# Nanobody mutations against a Bacillaceae DUF1659 domain-containing protein

Target, a DUF1659 domain-containing protein from Bacillaceae: MAQTMVKAMKLRLTYEIGIGEGGKAIFKSKTYGGVVETATADQLFQVGQALASLSNDPLSMLEKNDLYEVIG

Starting nanobody, numbered sequentially along the chain: QLQLVESGGGLVQAGGSLRLSCTASGSVSRAGWFRQGPGKEREFVAYIYWKNGKTYYADSVKGRFTISRDNAKNTLYLQMNSLKSEDTAVYYCAASAPLGFNSPEVWGKGTRVTVSS

Modelled complex:
Amino acid sequence: MAQTMVKAMKLRLTYEIGIGEGGKAIFKSKTYGGVVETATADQLFQVGQALASLSNDPLSMLEKNDLYEVIG
Amino acid sequence: QLQLVESGGGLVQAGGSLRLSCTASGSVSRAGWFRQGPGKEREFVAYIYWKNGKTYYADSVKGRFTISRDNAKNTLYLQMNSLKSEDTAVYYCAASAPLGFNSPEVWGKGTRVTVSS
């Protein structure tokens, strides 16, 4: 029976860094690896907010990126 | 939940000035103004970011319009100087709340500005 196994867990922060043509927001992202499997959503949110506090640019989005390997 | 209330629109002669206000009911990350003239698509006018105070303007209004904010009153302003007939439009306040994937941009009902020659 096939299974999935986690390969990588990352936290991606997306910032708004300005306004371009037509009033469209410009975004820039930073991704942090090494997220442990036991990390909770509350922990990730707290870390994201803390990192965002070091930037003059507002945080727009905070994402958990998980990569799985399918093995059979 | 975030609500925006515009005021300050009216009739003004070309070359004149007008100040628009927009009061927000809650926290704002980015706020600005768009406008829609007769028979035209809605277009960007100006934005300001609450966190860092940076301002951005459409080329058509640079040097004539100034966007600003008052944190104490949670209010966005648009000072419009050297008005032209082309500035005639319904002006909409728009704002985004702070972080949250379900915080789409919120729009006011609009305030009409008419520039007569």
């Amino acid at each position: 029976m096939a299974q999935t196994m986690v390969k990588a867990m990352k936290l991606r922060l997306t910032y708004e860094i300005g306004i371009g043509e037509g009033g469209k927001a410009i975004f820039k992202s930073k991704t942090y690896g090494g997220v442990v499997e036991t990390a909770t959503a509350d922990q990730l949110f707290q870390v994201g907010q803390a990192l965002a506090s070091l930037s003059n640019d507002p945080l727009s989005m905070l994402e958990k990126n998980d990569l799985y390997e399918v093995i059979g | 939940q975030l609500q925006l209330v515009e005021s300050g629109g009216g009739l003004v002669q070309a070359g004149g000035s007008l100040r628009l206000s927009c009061t927000a009911s809650g926290s704002v990350s980015r706020a600005g103004w768009f406008r829609q003239g007769p028979g035209k698509e809605r277009e960007f006018v100006a934005y300001i970011y609450w966190k860092n105070g940076k301002t951005y303007y459409a080329d058509s209004v640079k040097g004539r319009f100034t966007i600003s904010r008052d944190n104490a009153k949670n209010t966005l302003y648009l000072q419009m100087n050297s008005l032209k007939s082309e500035d005639t439009a319904v002006y909409y306040c728009a704002a985004s709340a702070p972080l949250g994937f379900n915080s789409p941009e919120v729009w006011g009902k609009g305030t009409r500005v008419t520039v007569s020659s």

All structures and outcomes here are model predictions, and none has been measured in an experiment.

## The binder's CDR2 and CDR3 loops

The first step applies K51R+F101S to the starting nanobody, the initial working design. Binder Lys51, in CDR2, hydrogen-bonds to the backbone of target Ala52 and Ser55 and rests against Asn56 and Pro58. Binder Phe101, in CDR3, has no lasting contact. Predicted affinity for the target worsens sharply. The model cannot place the variant reliably, so the two mutations cannot be told apart, and both are dropped.

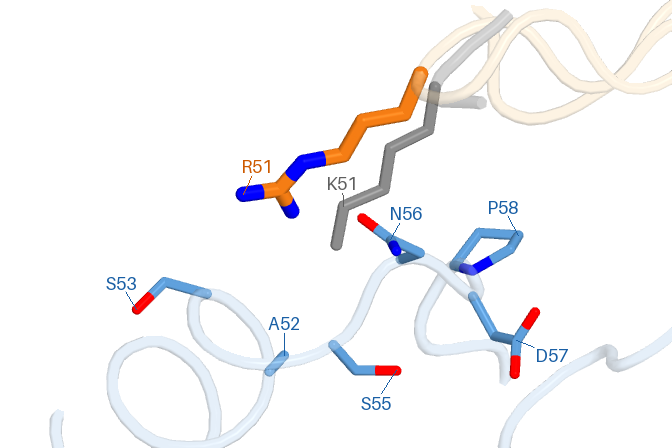
K51R beside target Ala52, Ser55, Asn56 and Pro58, with the old side chain gray, the new one orange and target residues blue. In every panel, a dashed line is a polar contact in that particular model; the description keeps to bonds found in a majority of the models.

L99P changes a CDR3 leucine that lies against target Leu59 and Met61. Per the model, it probably lowers affinity a great deal. No dependable pose emerges. Proline has less hydrophobic reach and restricts the backbone, and either could spoil the fit.

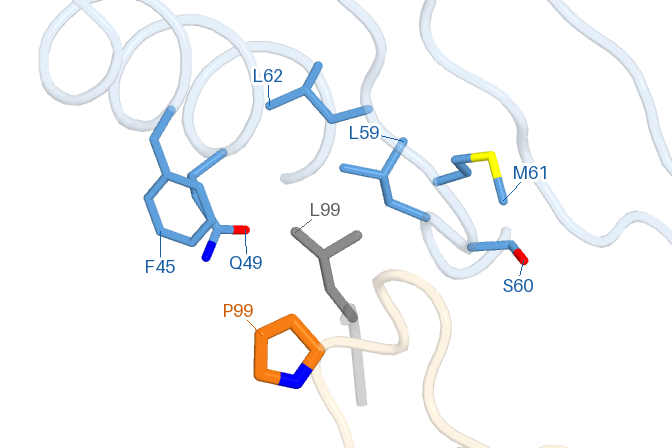
L99P overlaid on the earlier pose, near target Phe45, Leu59 and Met61.

P104E replaces a proline later in CDR3 that has no regular contact with the target. Predicted affinity turns out higher, and the mutation enters the working design. Glu104 makes no steady contact either, although binder Lys51 gains a hydrogen bond to the backbone of target Asp57. The benefit may be indirect, perhaps through a less constrained loop.

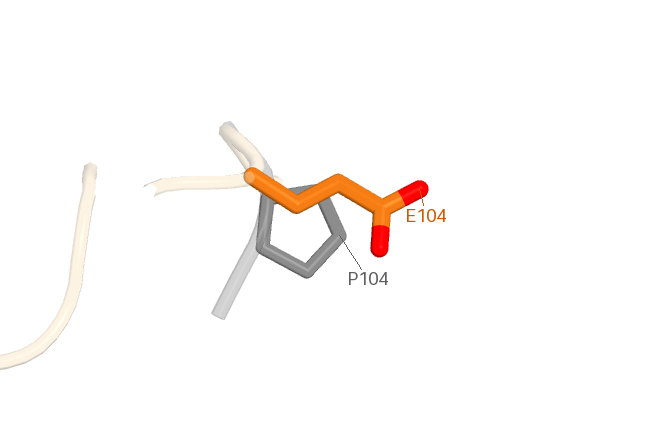
P104E, with no target residue close enough to draw.

K51Y+L99M alters both loops. Lys51 bonds to the target backbone at Ala52, Ser55 and Asp57, while Leu99 now meets target Phe45, Leu59, Met61 and Leu62. Modelled binding is far worse than that of the working design, and the placement is uncertain. Losing lysine's charged amine is a plausible cause, but the methionine may also contribute.

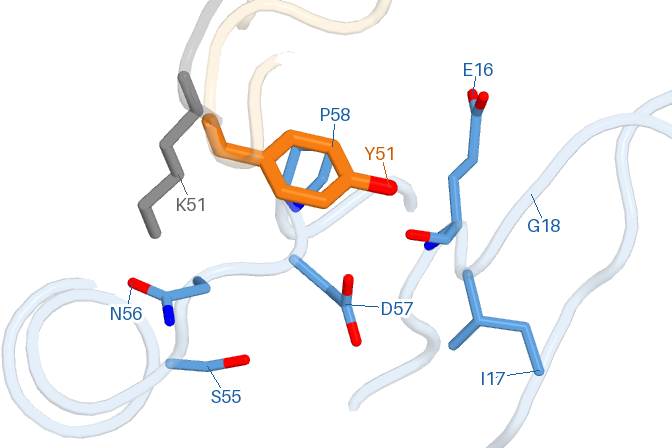
K51Y overlaid on the earlier pose, near target Ser55, Asn56, Asp57 and Pro58.

N52Q lengthens a CDR2 side chain that hydrogen-bonds to the backbone of target Asn56. Computed affinity worsens greatly, and the model settles on no clear complex. Glutamine keeps the amide but carries it one carbon farther out, which suggests that this bond depends on reach.

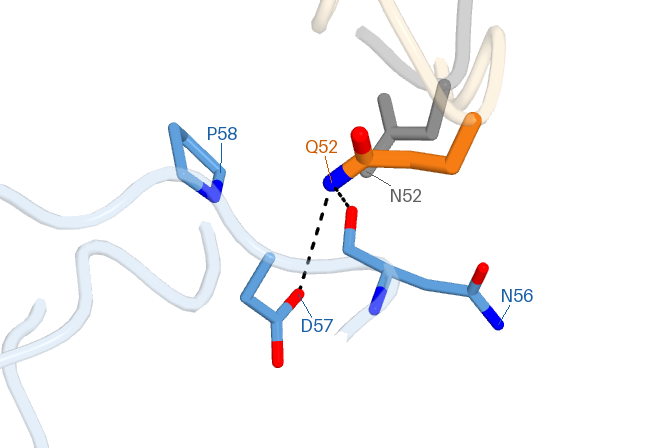
N52Q beside target Asn56, Asp57 and Pro58.

S96V+F101G changes two CDR3 residues, neither in steady contact with the target. The model indicates that the pair probably boosts affinity, and both are carried forward. The new residues show no lasting contact at this stage, but binder Arg30 now lies against target Glu16, its salt-bridge partner. Valine favors an extended backbone and glycine allows tight turns, so either might help shape the loop.

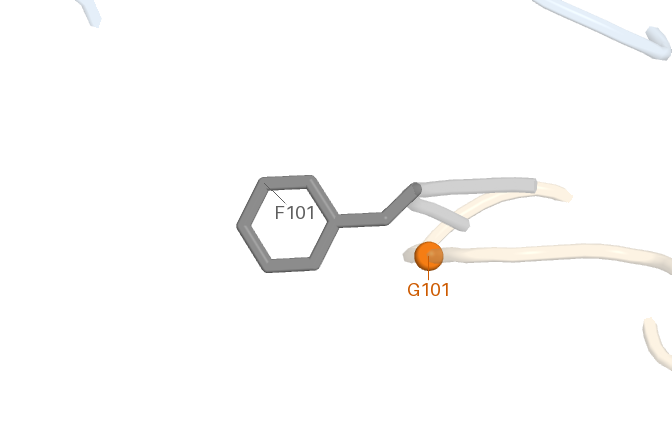
F101G, with no target residue near enough to show.

## Around target Glu16 and Pro58

R30N+Y49F changes two binder partners of target Glu16. Arg30, in CDR1, forms the salt bridge. Tyr49, in CDR2, hydrogen-bonds to Glu16 and the target's Gly18 backbone, and also presses against Ile19 and Pro58. Expected affinity turns out much lower, with no trustworthy pose. The pair removes both a positive charge and a hydroxyl from beside the acidic residue, and either loss could matter.

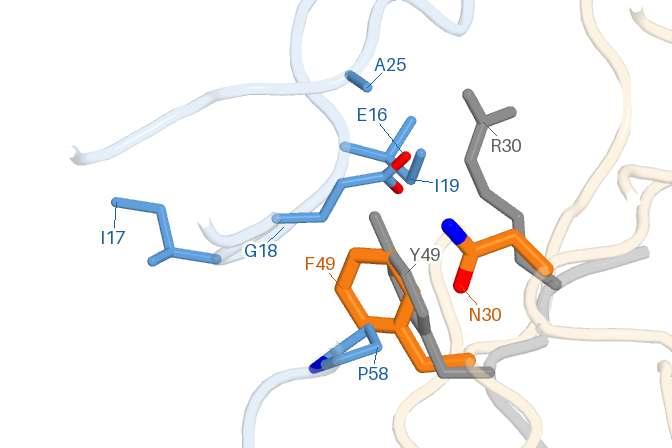
R30N+Y49F overlaid on the earlier pose, near target Glu16, Gly18, Ile19 and Pro58.

S103G removes a small CDR3 side chain that has no consistent target contact. Predicted binding is better than that of the working design, so Gly103 is kept. It just grazes target Glu16 and Phe27, while binder Arg30 gains contact with target Ile19. Glycine may let the loop settle closer to the target's strands.

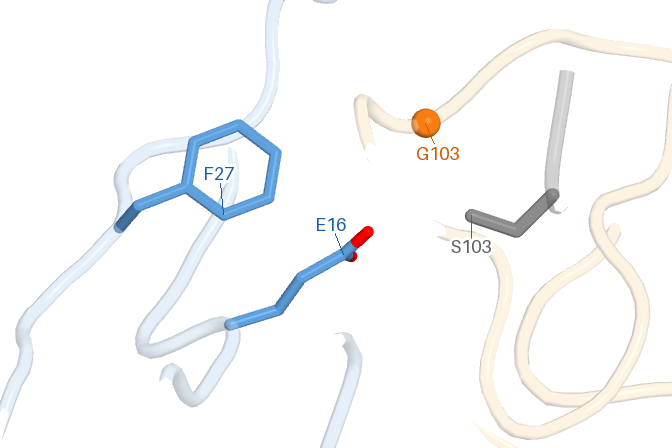
S103G near target Glu16 and Phe27, with the old binder overlaid on the new pose.

K51W puts a large aromatic group in place of the lysine that bonds to the backbone of target Ala52 and Ser55. Modelled affinity worsens steeply, and the binder has no reliable position. Tryptophan probably cannot imitate a slender chain whose tip donates several hydrogen bonds.

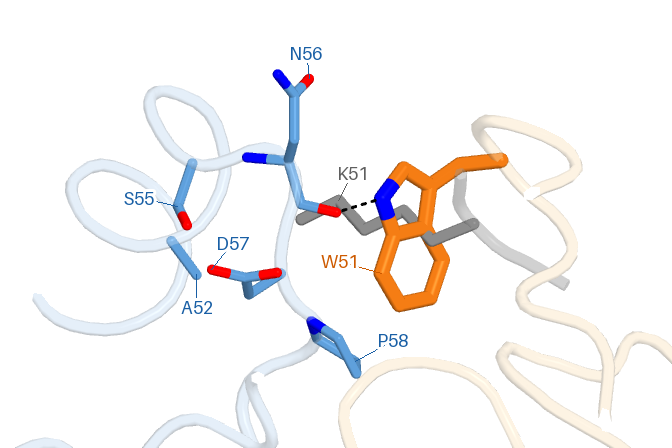
K51W beside target Ala52, Ser55, Asn56 and Pro58.

S29G+Y49P changes a CDR1 serine that brushes target Pro58, along with the tyrosine that bonds to target Glu16 and Gly18. Per the model, this probably lowers affinity severely. There is no credible complex to inspect. Proline removes the aromatic ring and its hydroxyl, making it the likelier cause, although the glycine's share is unknown.

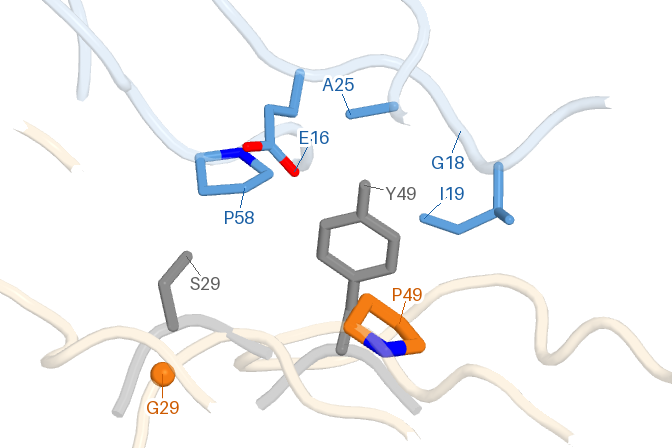
S29G+Y49P overlaid on the earlier pose, near target Glu16, Gly18, Ile19 and Pro58.

G103L adds a branched side chain where the binder skims target Glu16 and Phe27. Computed affinity turns out far lower, with no settled pose. Glycine outperforms both serine and leucine here, suggesting either little room or a backbone shape that suits glycine best.

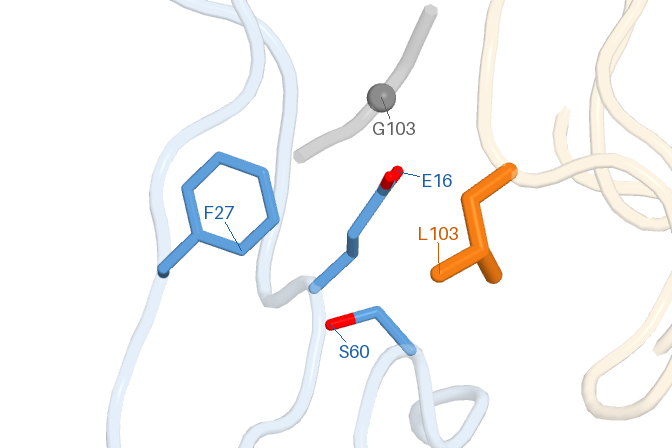
G103L overlaid on the earlier pose, near target Glu16, Phe27 and Ser60.

Y49I replaces only the tyrosine that contacts target Glu16, Gly18, Ile19 and Pro58. Predicted binding is much worse than that of the working design. Ile49 still meets Ile19 and Pro58, but both hydrogen bonds disappear. Binder Arg30 and Phe44 also lose contact with target Ile19, while binder Tyr47 picks up target Gly23. A hydrophobic side chain alone seems insufficient at this position.

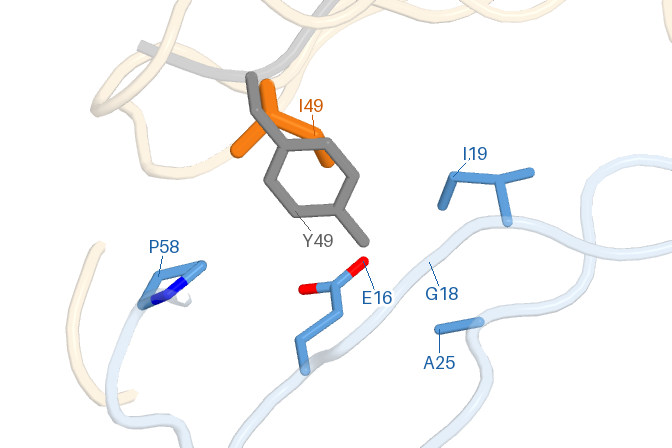
Y49I beside target Glu16, Gly18, Ile19 and Pro58.

## Along the target from Ser55 to Met61

N52R puts a long, charged side chain in place of the asparagine that touches target Asn56 and bonds to its backbone. Expected affinity worsens sharply, and the model finds no convincing arrangement. Together with N52Q, this suggests that longer hydrogen-bond donors fit poorly here.

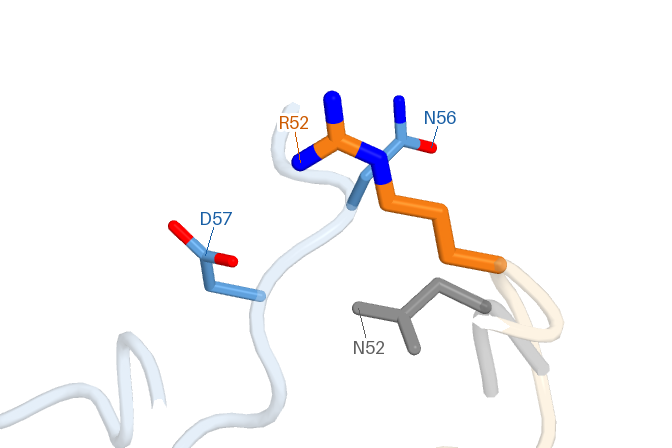
N52R beside target Asn56 and Asp57.

K51R now comes alone, replacing the lysine that contacts target Ala52, Ser55, Asn56 and Pro58. According to the model, it probably lowers affinity by a wide margin. Arg51 keeps the Ser55 bond and the Asn56 contact but loses Ala52 and Pro58. The backbone hydrogen bonds that binder Gly100 and Gly101 make with target Ser60 in the working design also vanish. Positive charge is apparently not enough, and arginine's broader tip may shift the whole binder.

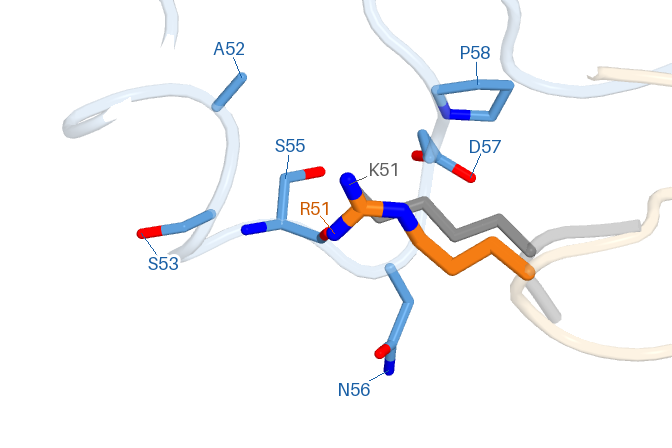
K51R beside target Ala52, Ser55, Asn56 and Pro58.

G100Y adds a ring to a CDR3 position whose backbone pairs with that of target Ser60. Modelled affinity turns out lower. Tyr100 reaches target Phe45 but gives up the backbone bond, and the new aromatic contact seems not to repay that loss.

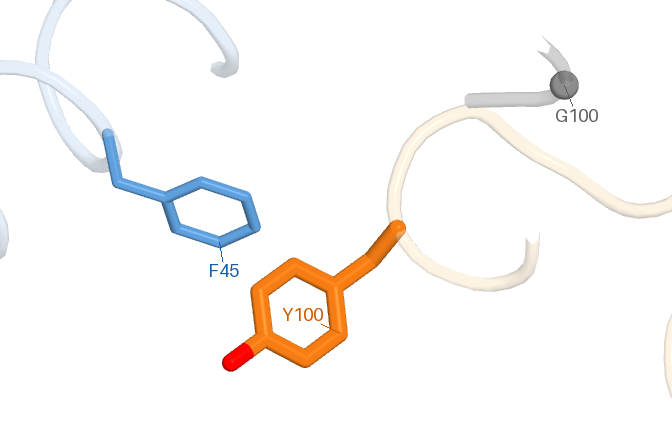
G100Y near target Phe45, with the old binder overlaid on the new pose.

S29R+L99G enlarges the serine beside target Pro58 and removes the leucine side chain that rests on target Phe45 and Leu59. Computed binding is far worse than that of the working design. Arg29 forms a salt bridge with target Glu16 and bonds to the Ser60 backbone, and binder Asn102 settles against target Phe27. However, Gly99 holds no steady contact, binder Gly100 loses its bond to target Ser60, and binder Arg30 no longer nestles against target Glu16 and Ile19. Lost hydrophobic contact and crowding between the arginines are both possible causes.

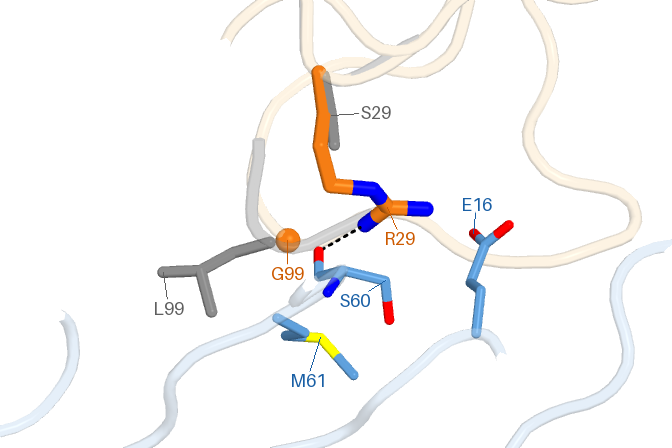
S29R+L99G near target Glu16, Ser60 and Met61, with the old binder overlaid on the new pose.

S29Y changes just the serine that lightly touches target Pro58. Predicted affinity worsens greatly, leaving no dependable pose. The position may be too cramped for a ring: a residue that makes little contact does not necessarily have space to grow.

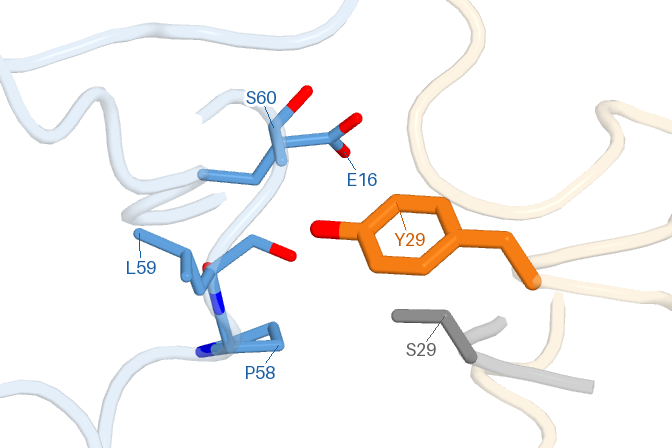
S29Y beside target Glu16, Pro58, Leu59 and Ser60.

K51N puts a short, neutral amide in place of the lysine that reaches the backbone of target Ala52 and Ser55. Per the model, it probably lowers affinity. Asn51 makes no lasting contact, presumably because it falls short. The penalty is smaller than with arginine or tryptophan, so leaving this site empty may cost less than filling it badly.

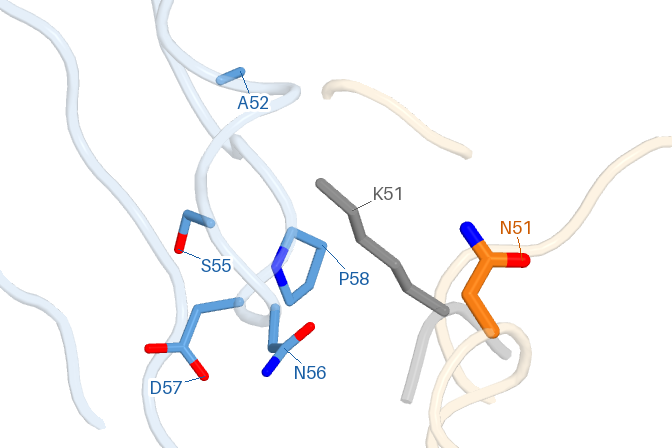
K51N beside target Ala52, Ser55, Asn56 and Pro58.

N102R lengthens a CDR3 residue in glancing contact with target Phe27 and Met61. Predicted affinity turns out essentially unchanged, and the working design keeps Asn102. Arg102 lies more fully against both target residues, so the contacts alone do not explain the lack of gain.

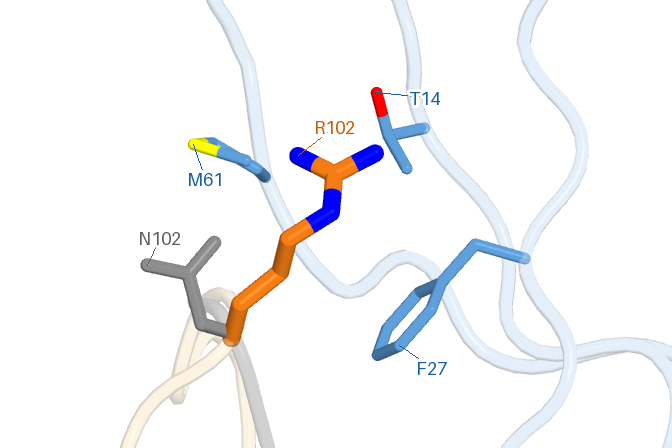
N102R beside target Thr14, Phe27 and Met61.

## The whole interface

The best design in the series carries S96V+F101G+S103G+P104E. It is predicted to bind far better than the starting nanobody, with moderate confidence in the modelled interface.

Its sequence is: QLQLVESGGGLVQAGGSLRLSCTASGSVSRAGWFRQGPGKEREFVAYIYWKNGKTYYADSVKGRFTISRDNAKNTLYLQMNSLKSEDTAVYYCAAVAPLGGNGEEVWGKGTRVTVSS

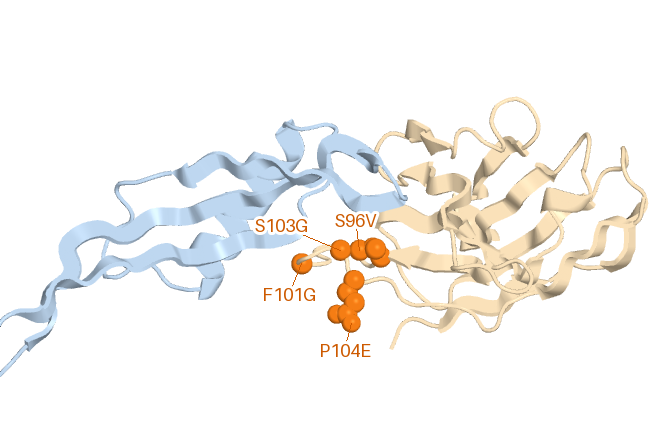
The final complex, with the target pale blue, the binder pale orange and side chains that differ from the start shown as orange spheres.

At the target strand from Glu16 to Ile19, the predictions favor binder Arg30 for a salt bridge and Tyr49 for a ring that also hydrogen-bonds. The binder's aromatic Phe44, Tyr47 and Tyr56 surround target Ile19, although no step varies them. From target Ala52 to Pro58, the favored partners are backbone-binding donors of particular lengths: a long, slim lysine at binder position 51 and a short asparagine at 52.

In CDR3, the predictions favor a hydrophobic Leu99 against target Phe45 and Leu59, glycines at 100 and 101 whose backbones pair with target Ser60, and another glycine at 103. Glu104 appears to help without steady contact, while Val96 and Gly101 are supported only as a pair. Binder position 102 accepts either asparagine or arginine.

The predictions argue against bulky side chains at binder positions 29, 100 and 103, proline at 99, and giving up the tyrosine at 49. They also disfavor every replacement tried for Lys51 and Asn52, even those that preserve the charge or the amide.